# Redesigning a nanobody against a PIN domain protein

Our target was a PIN domain-containing protein from Haladaptatus.

Target sequence: MPSYFFDTSALVKRYYDEQGTDVVDTIVEPAENNILITSLAVIETVSAFRRKQNRDSISRKEVDSLLAAFFDEALADFQIVPLDEQLFDYAFGLILEDNLRTFDSLQLSAARALATK

Starting nanobody, numbered sequentially along the chain: QVQLQESGGGLVQPGGSLRLSCAASGLSISGESMSWYRQAPGKERELVATTSGDGGSTQYADSVKGRFTISRDNAKNTVSLQMNSLKPEDTAVYYCNLGVFLLGITALYWGQGTQVTVSS

Predicted structure:
Amino acid sequence: MPSYFFDTSALVKRYYDEQGTDVVDTIVEPAENNILITSLAVIETVSAFRRKQNRDSISRKEVDSLLAAFFDEALADFQIVPLDEQLFDYAFGLILEDNLRTFDSLQLSAARALATK
Amino acid sequence: QVQLQESGGGLVQPGGSLRLSCAASGLSISGESMSWYRQAPGKERELVATTSGDGGSTQYADSVKGRFTISRDNAKNTVSLQMNSLKPEDTAVYYCNLGVFLLGITALYWGQGTQVTVSS
């Protein structure tokens, strides 16, 4: 059973149609796929939709609809991984060290660390 | 659908050698990170070795450095782990892992595992 760890940019593509939404949809829609997000990603996704409203990109009604769709799906279908102190320290350490690594390598290392706990 | 199949495990005496193989299907491993993990009874799964997608970088757990060698064959879509100078502490189920990153999503694929037992 495949596992997929989503950061905030992937979550936004699920609920707000943009380049890449079709790929994200093909991963989220099958019931056998296990979608993991952190509790931080929940907060960041709310913030991302609020920034769209504040910049007059979308209306308050549209933001409310996006948030409803996000919370309905996340609470029903996603695994929300809480940040504890150890996981936060690990993730924060990777960010501080990484002026020399690609984003791809860092995210893969973090996802593998979370999957093995 | 991506599938990983490990082989090459078995029973071996201390000091012996084994070569594990992982065959991938459903996706080319070229350009993708491949790793070996192991899990001993009562312990958490731990990283053993990893090879980068471009083949230029390998990383090993301290406990296996100098004894284990990870290698990949992109044409056969396989990754292998050569295990030399085996110790009883190396006894575990060994898992192949493929990590793919795209569009803010990290996809992790695991094999079913192959048992390695080092015992006199």

Every structure and every effect on binding you will see came from computation, not from an experiment.

## 1. F101G/G104V

We began in the binder's CDR3, where Phe101 rested against target Asp104 and Gln107, and the Gly104 backbone hydrogen-bonded to target Asp7 and Gln107. As a variant of the starting design, F101G/G104V was a weaker predicted binder. Its placement was uncertain. Losing the ring or crowding the glycine site could each have been responsible.

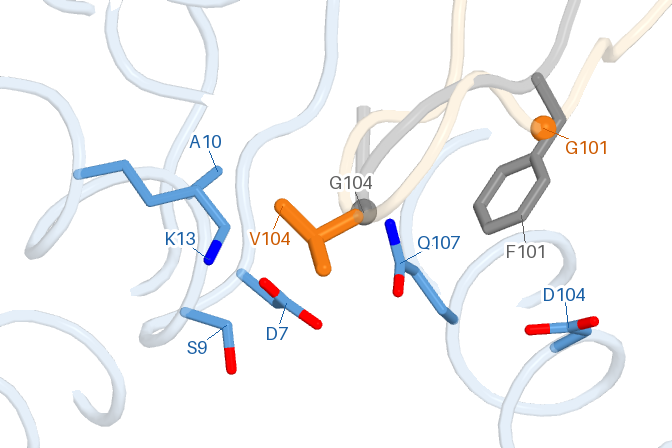
G104V/F101G near target Asp7, Asp104 and Gln107, with old side chains gray, new ones orange and target residues blue. In every panel, a dashed line is a polar contact in that particular model; the text follows the consensus of the predictions, so the two can differ.

## 2. I105V/Y109L

Further along CDR3, Ile105 nestled among target Tyr4, Phe6 and Ala10, while Tyr109 touched target Pro2. Swapping in I105V/Y109L weakened predicted binding. No reliable arrangement emerged, but both replacements were smaller, so they may have left hydrophobic surface uncovered.

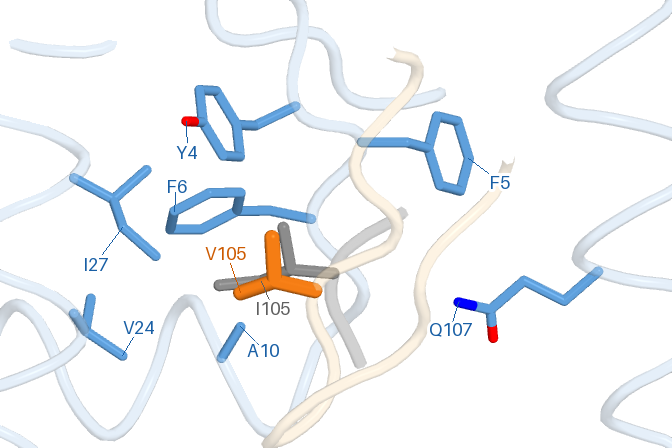
I105V beside target Tyr4, Phe6 and Ala10.

## 3. N97E/G104Y

Binder Asn97, in CDR3, hydrogen-bonded to target Arg112, and Gly104 held target Asp7 and Gln107 through its backbone. With N97E/G104Y, the binder was predicted to grip worse. You might expect glutamate to suit an arginine, but without a trustworthy structure we could not separate its effect from the bulky tyrosine's.

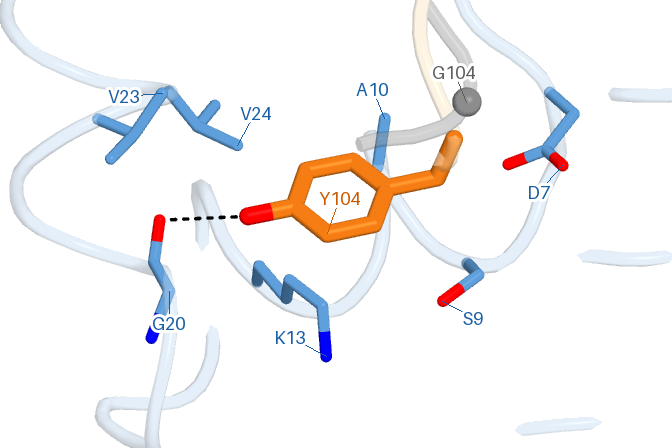
G104Y near target Asp7, Ala10 and Lys13.

## 4. L108E

The binder's Leu108 paired its backbone with target Ser3 and laid its side chain against Ala111 and Arg112 on a target helix. Our computed verdict on L108E was a probably worse binder. Its position was unresolved; presumably a charge was a poor substitute for nonpolar packing, even near an arginine.

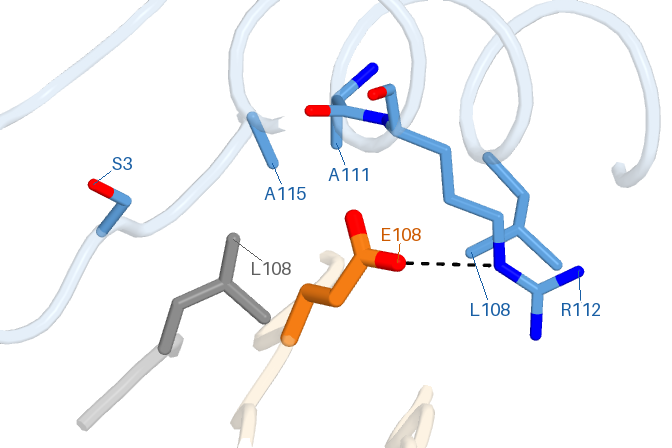
L108E with target Ser3, Ala111 and Arg112.

## 5. Y109V

Next door, binder Tyr109 leaned on target Pro2. As a variant of the current lead, still the starting design, Y109V was predicted to bind about equally well, and we did not keep it. The ring may have contributed little, although this mutant's placement was also doubtful.

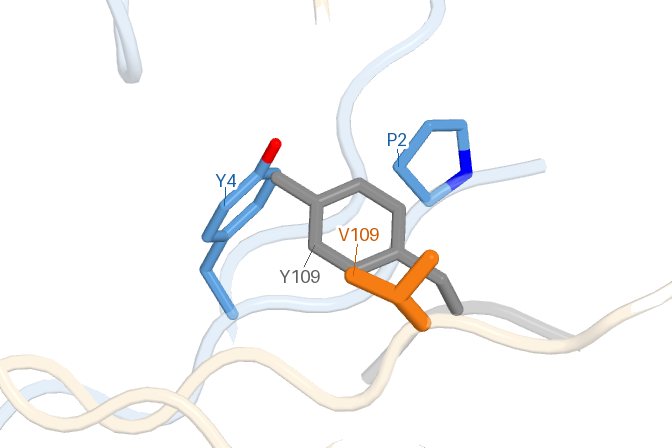
Y109V beside target Pro2 and Tyr4.

## 6. L103V/Y109L

In CDR3, Leu103 touched Val23 on a target helix, and Tyr109 touched target Pro2. Swapping in L103V/Y109L left a weaker predicted binder. There was no dependable structure to inspect. Since position 109 had tolerated valine, suspicion fell on shortening Leu103, but this pair could not settle it.

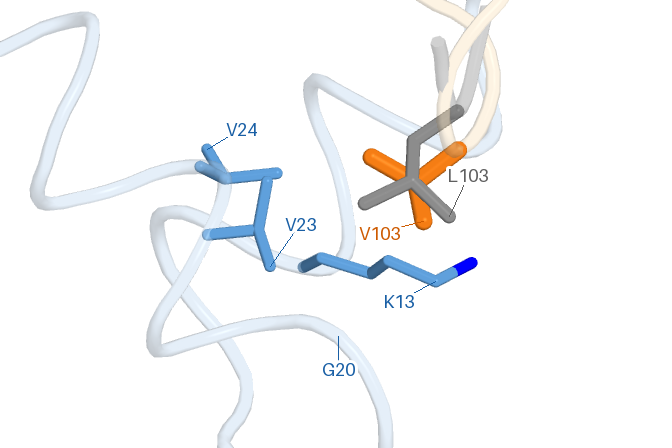
L103V near target Lys13, Val23 and Val24.

## 7. I105R/T106F

Binder Ile105 sat against target Tyr4, Phe6 and Ala10. Its neighbor Thr106 paired backbones with target Phe5, hydrogen-bonded to Gln107 and touched Ala111. With I105R/T106F, the modelled grip worsened. The geometry was uncertain, but burying a charge in a hydrophobic patch is usually costly, and the phenyl ring may have lacked room.

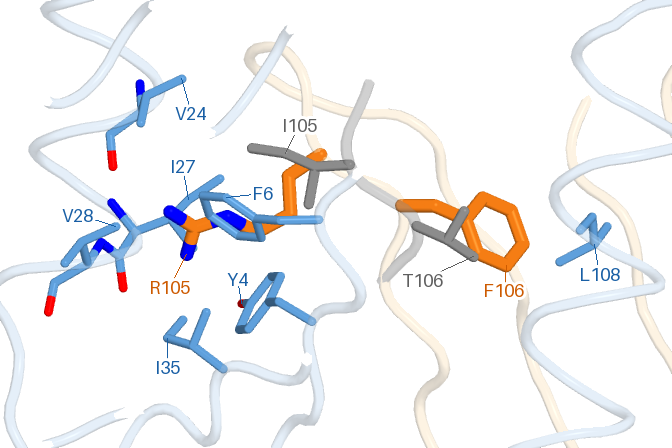
I105R/T106F laid onto the earlier design's pose, near target Tyr4, Phe6 and Leu108.

## 8. L103I

Here we changed only binder Leu103, the contact with target Val23. The prediction marked L103I as probably a worse binder, with no clear docking arrangement. Isoleucine matches leucine in size but, like valine, branches next to the backbone, so shape may have mattered here.

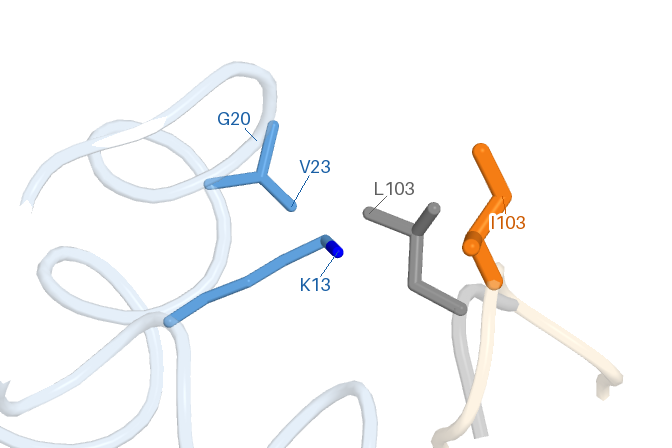
L103I near target Lys13, Gly20 and Val23.

## 9. T106I/L108S

Binder Thr106 and Leu108 paired backbones with the target strand at Phe5 and Ser3. Both touched target Ala111, with the threonine also reaching Gln107 and the leucine Arg112. As a variant of the current lead, T106I/L108S was a weaker predicted binder. It could not be placed reliably. Serine probably gave up useful nonpolar bulk, though isoleucine may have contributed.

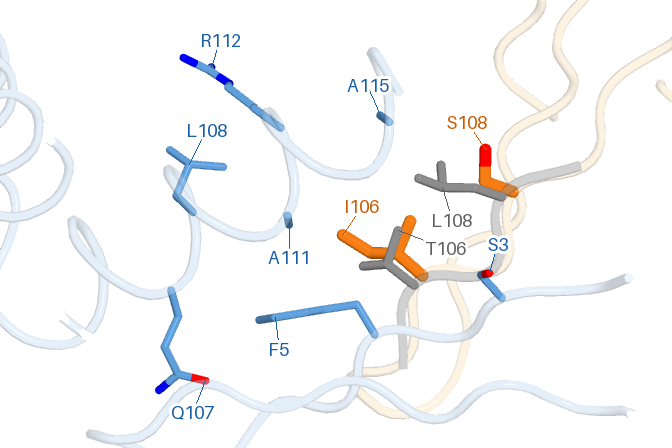
T106I/L108S among target Ser3, Phe5, Ala111 and Arg112.

## 10. T106L/L108I

We stayed with binder Thr106 and Leu108, which lay along the target strand and faced its helix around Ala111. Swapping in T106L/L108I gave a stronger predicted binder, which became the current lead.

Both backbone pairings survived, and the new leucine packed against target Phe103 and Leu106. The nanobody shifted: its Asn97 reached target Gln107 and its Trp110 met Ala111, while its Ser33 and Ser35 lost hydrogen bonds to Arg112. Better hydrophobic filling was a plausible explanation, but neither replacement could take the credit alone.

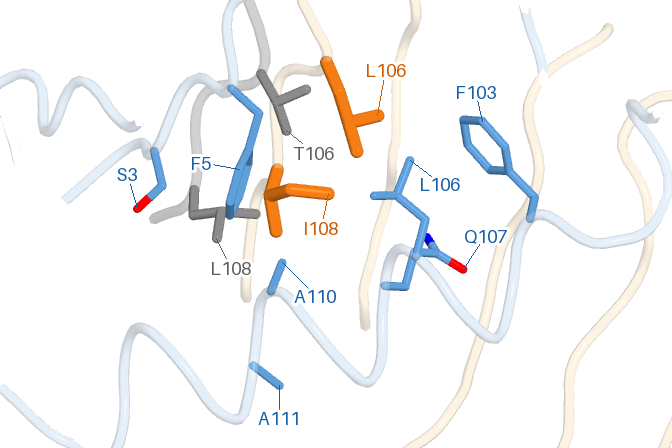
T106L/L108I with target Ser3, Phe5, Phe103 and Leu106.

## 11. G104K

In the current lead, binder Gly104 made a backbone hydrogen bond with target Asp7. With G104K, the predicted grip was about the same, so glycine stayed. Lysine preserved that bond and lay against Asp7 without forming a salt bridge. Apparently this arrangement had room for a flexible side chain but gained little from it.

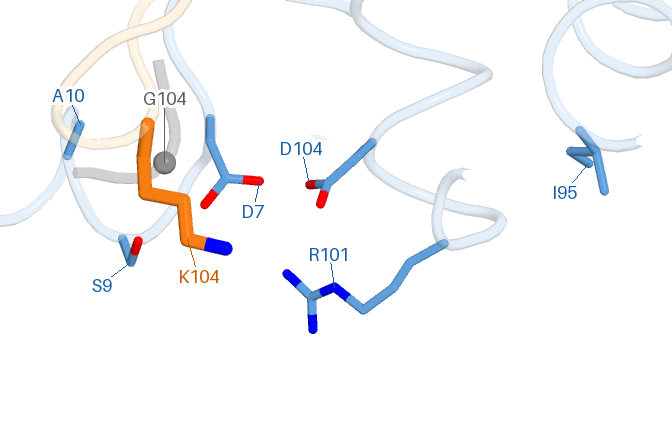
G104K near target Asp7, Ser9 and Ala10.

## 12. G99E/F101W

In CDR3, Gly99 only grazed target Phe103 and Gln107, while Phe101 now rested on target Ile95 and Phe103. The computation flagged G99E/F101W as probably a better binder, and we carried both replacements forward.

The nanobody moved again. Glu99 formed a salt bridge with target Arg112, Trp101 packed against target Asp104 and Gln107, and framework Tyr37 and Arg45 reached target Ala115 and Thr116. Charge pairing and a larger ring could both have helped, apparently outweighing losses such as binder Asn97's bond to Gln107.

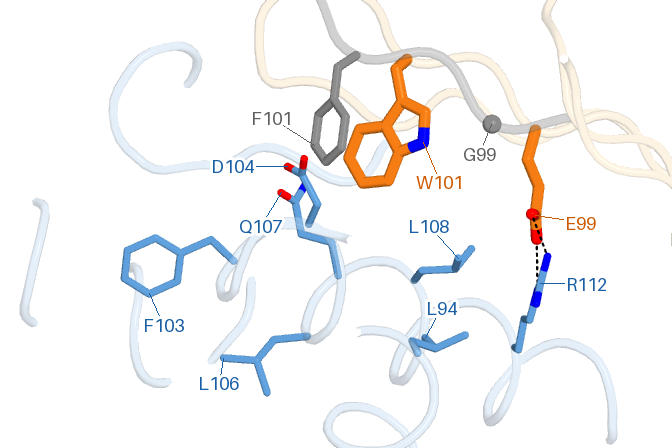
G99E/F101W with target Asp104, Gln107 and Arg112.

## 13. S33Y

Over in CDR1, Ser33 was scarcely in contact with target Arg112. As a variant of the current lead, S33Y was a stronger predicted binder, and it took over.

The tyrosine hydrogen-bonded to target Asp98 and packed against Asp98, Leu100 and Leu108. Its ring and hydroxyl seemed well matched to this mixed nonpolar and acidic surface, which serine had not reached. In CDR2, Thr50 and Ser57 also gained hydrogen bonds, to target Arg112 and Asp98 respectively.

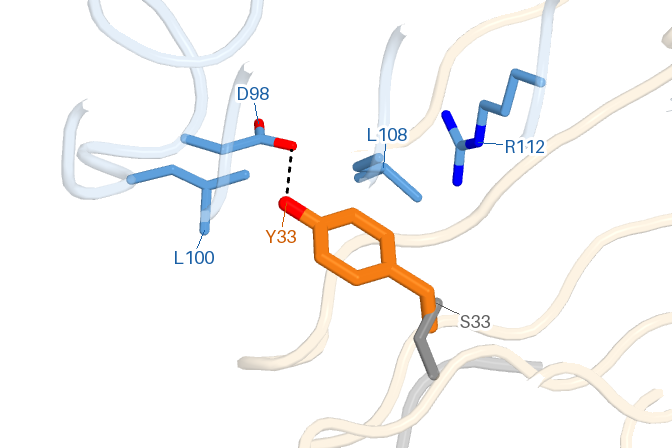
S33Y with target Asp98, Leu100, Leu108 and Arg112.

## 14. W101F

By now, binder Trp101 packed against target Leu100, Asp104 and Leu108, and hydrogen-bonded to Asp104 and Gln107. Swapping in W101F left a far weaker predicted binder.

Phenylalanine kept only the contact with target Leu108. The nanobody shifted, and its Tyr33 lost hold of target Asp98 and Leu108. Tryptophan's broader ring and hydrogen-bonding NH probably anchored this whole region.

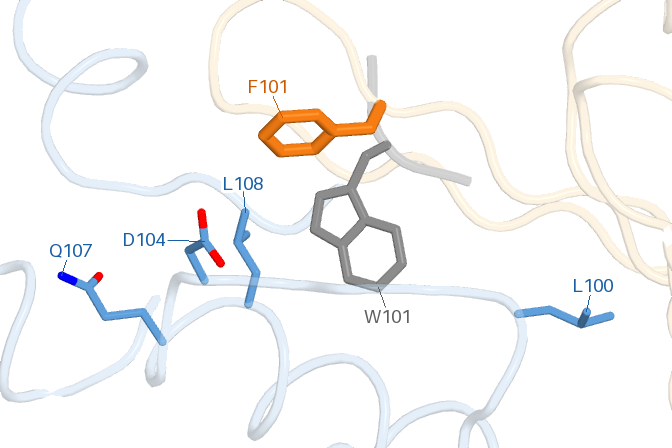
W101F with target Leu100, Asp104, Gln107 and Leu108.

## 15. W101F/L106T

This mutant changed Trp101, with those same contacts, together with binder Leu106, which paired backbones with target Phe5 and packed against Phe5, Gln107 and Leu108. With W101F/L106T, the predicted grip was far worse.

Phenylalanine again touched only target Leu108, and threonine kept the backbone bond but lost the packing. Because W101F alone had been so damaging, we could not tell how much the threonine cost.

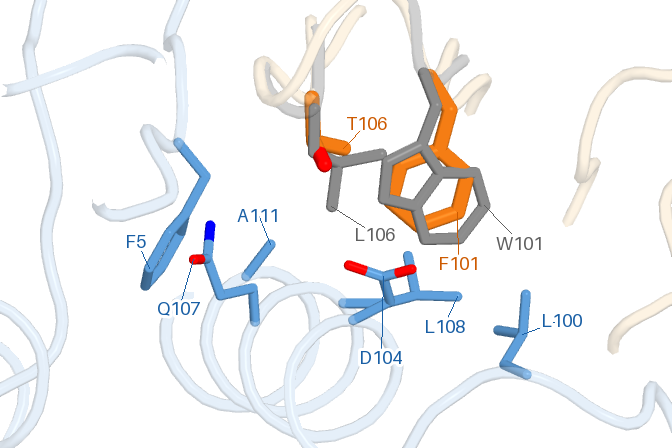
W101F/L106T near target Phe5, Asp104, Gln107 and Leu108.

## 16. S57R

In CDR2, Ser57 hydrogen-bonded to target Asp98. Our computed call on S57R was a probably better binder, and it became the current lead. Arginine made a salt bridge with Asp98 and lay against target Glu97. A long, positive side chain likely suited this acidic stretch of helix, even though binder Thr50 lost its packing against Arg112.

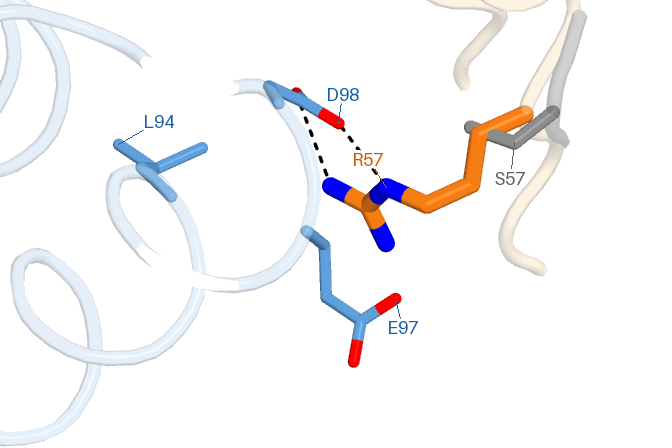
S57R near target Leu94, Glu97 and Asp98.

## 17. T50E

Binder Thr50, also in CDR2, hydrogen-bonded to target Arg112. As a variant of the current lead, T50E was a weaker predicted binder.

Yet glutamate formed a salt bridge with Arg112 and a hydrogen bond to target Tyr90, so the contacts did not explain the result. Perhaps, with binder Glu99 already paired to that arginine, another acid could not repay the cost of shedding its water.

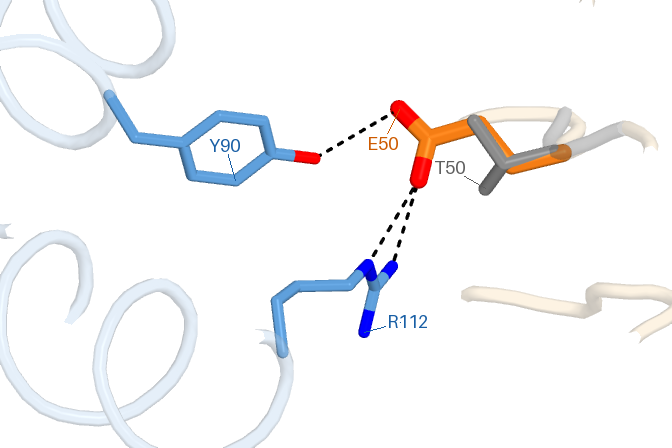
T50E with target Tyr90 and Arg112.

## What this target wants from a binder

The best design was mutant 16, carrying S33Y/S57R/G99E/F101W/T106L/L108I. It was predicted to bind far better than the start, with a confidently modelled interface.

Final sequence: QVQLQESGGGLVQPGGSLRLSCAASGLSISGEYMSWYRQAPGKERELVATTSGDGGRTQYADSVKGRFTISRDNAKNTVSLQMNSLKPEDTAVYYCNLEVWLLGILAIYWGQGTQVTVSS

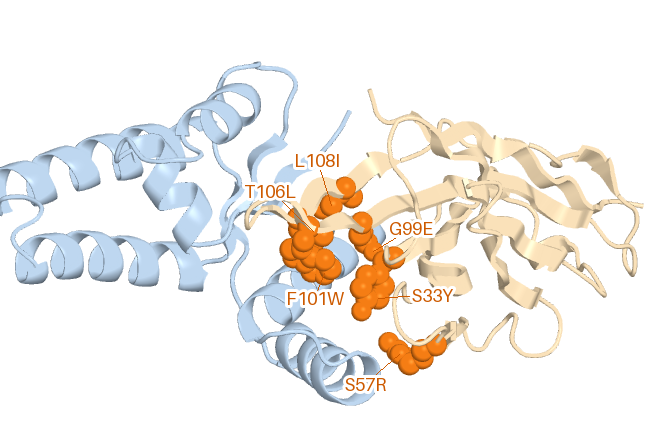
The final complex, with the target pale blue, the binder pale orange and side chains that differ from the start as orange spheres.

So what did the predictions favor? First, a CDR3 running along the target's strand, with the backbones of binder residues 104, 106 and 108 bonded to target Asp7, Phe5 and Ser3. The side chains that fared best here were hydrophobic: Leu103 against target Val23, Ile105 against Tyr4, Phe6 and Ala10, and Leu106 and Ile108, which were introduced together.

Second, they favored large aromatics able to hydrogen-bond. Binder Trp101, against target Leu100, Asp104, Gln107 and Leu108, had the clearest support, and Tyr33 extended that patch to target Asp98. Third, they favored selective charge pairing: binder Arg57 with target Asp98, and binder Glu99, never tested alone, with target Arg112.

They argued against shrinking Trp101, replacing Leu103 with isoleucine, or putting glutamate at binder position 108 or 50. Lysine at 104 and valine at 109 made little difference. And as position 50 showed, an extra salt bridge did not guarantee a better predicted binder.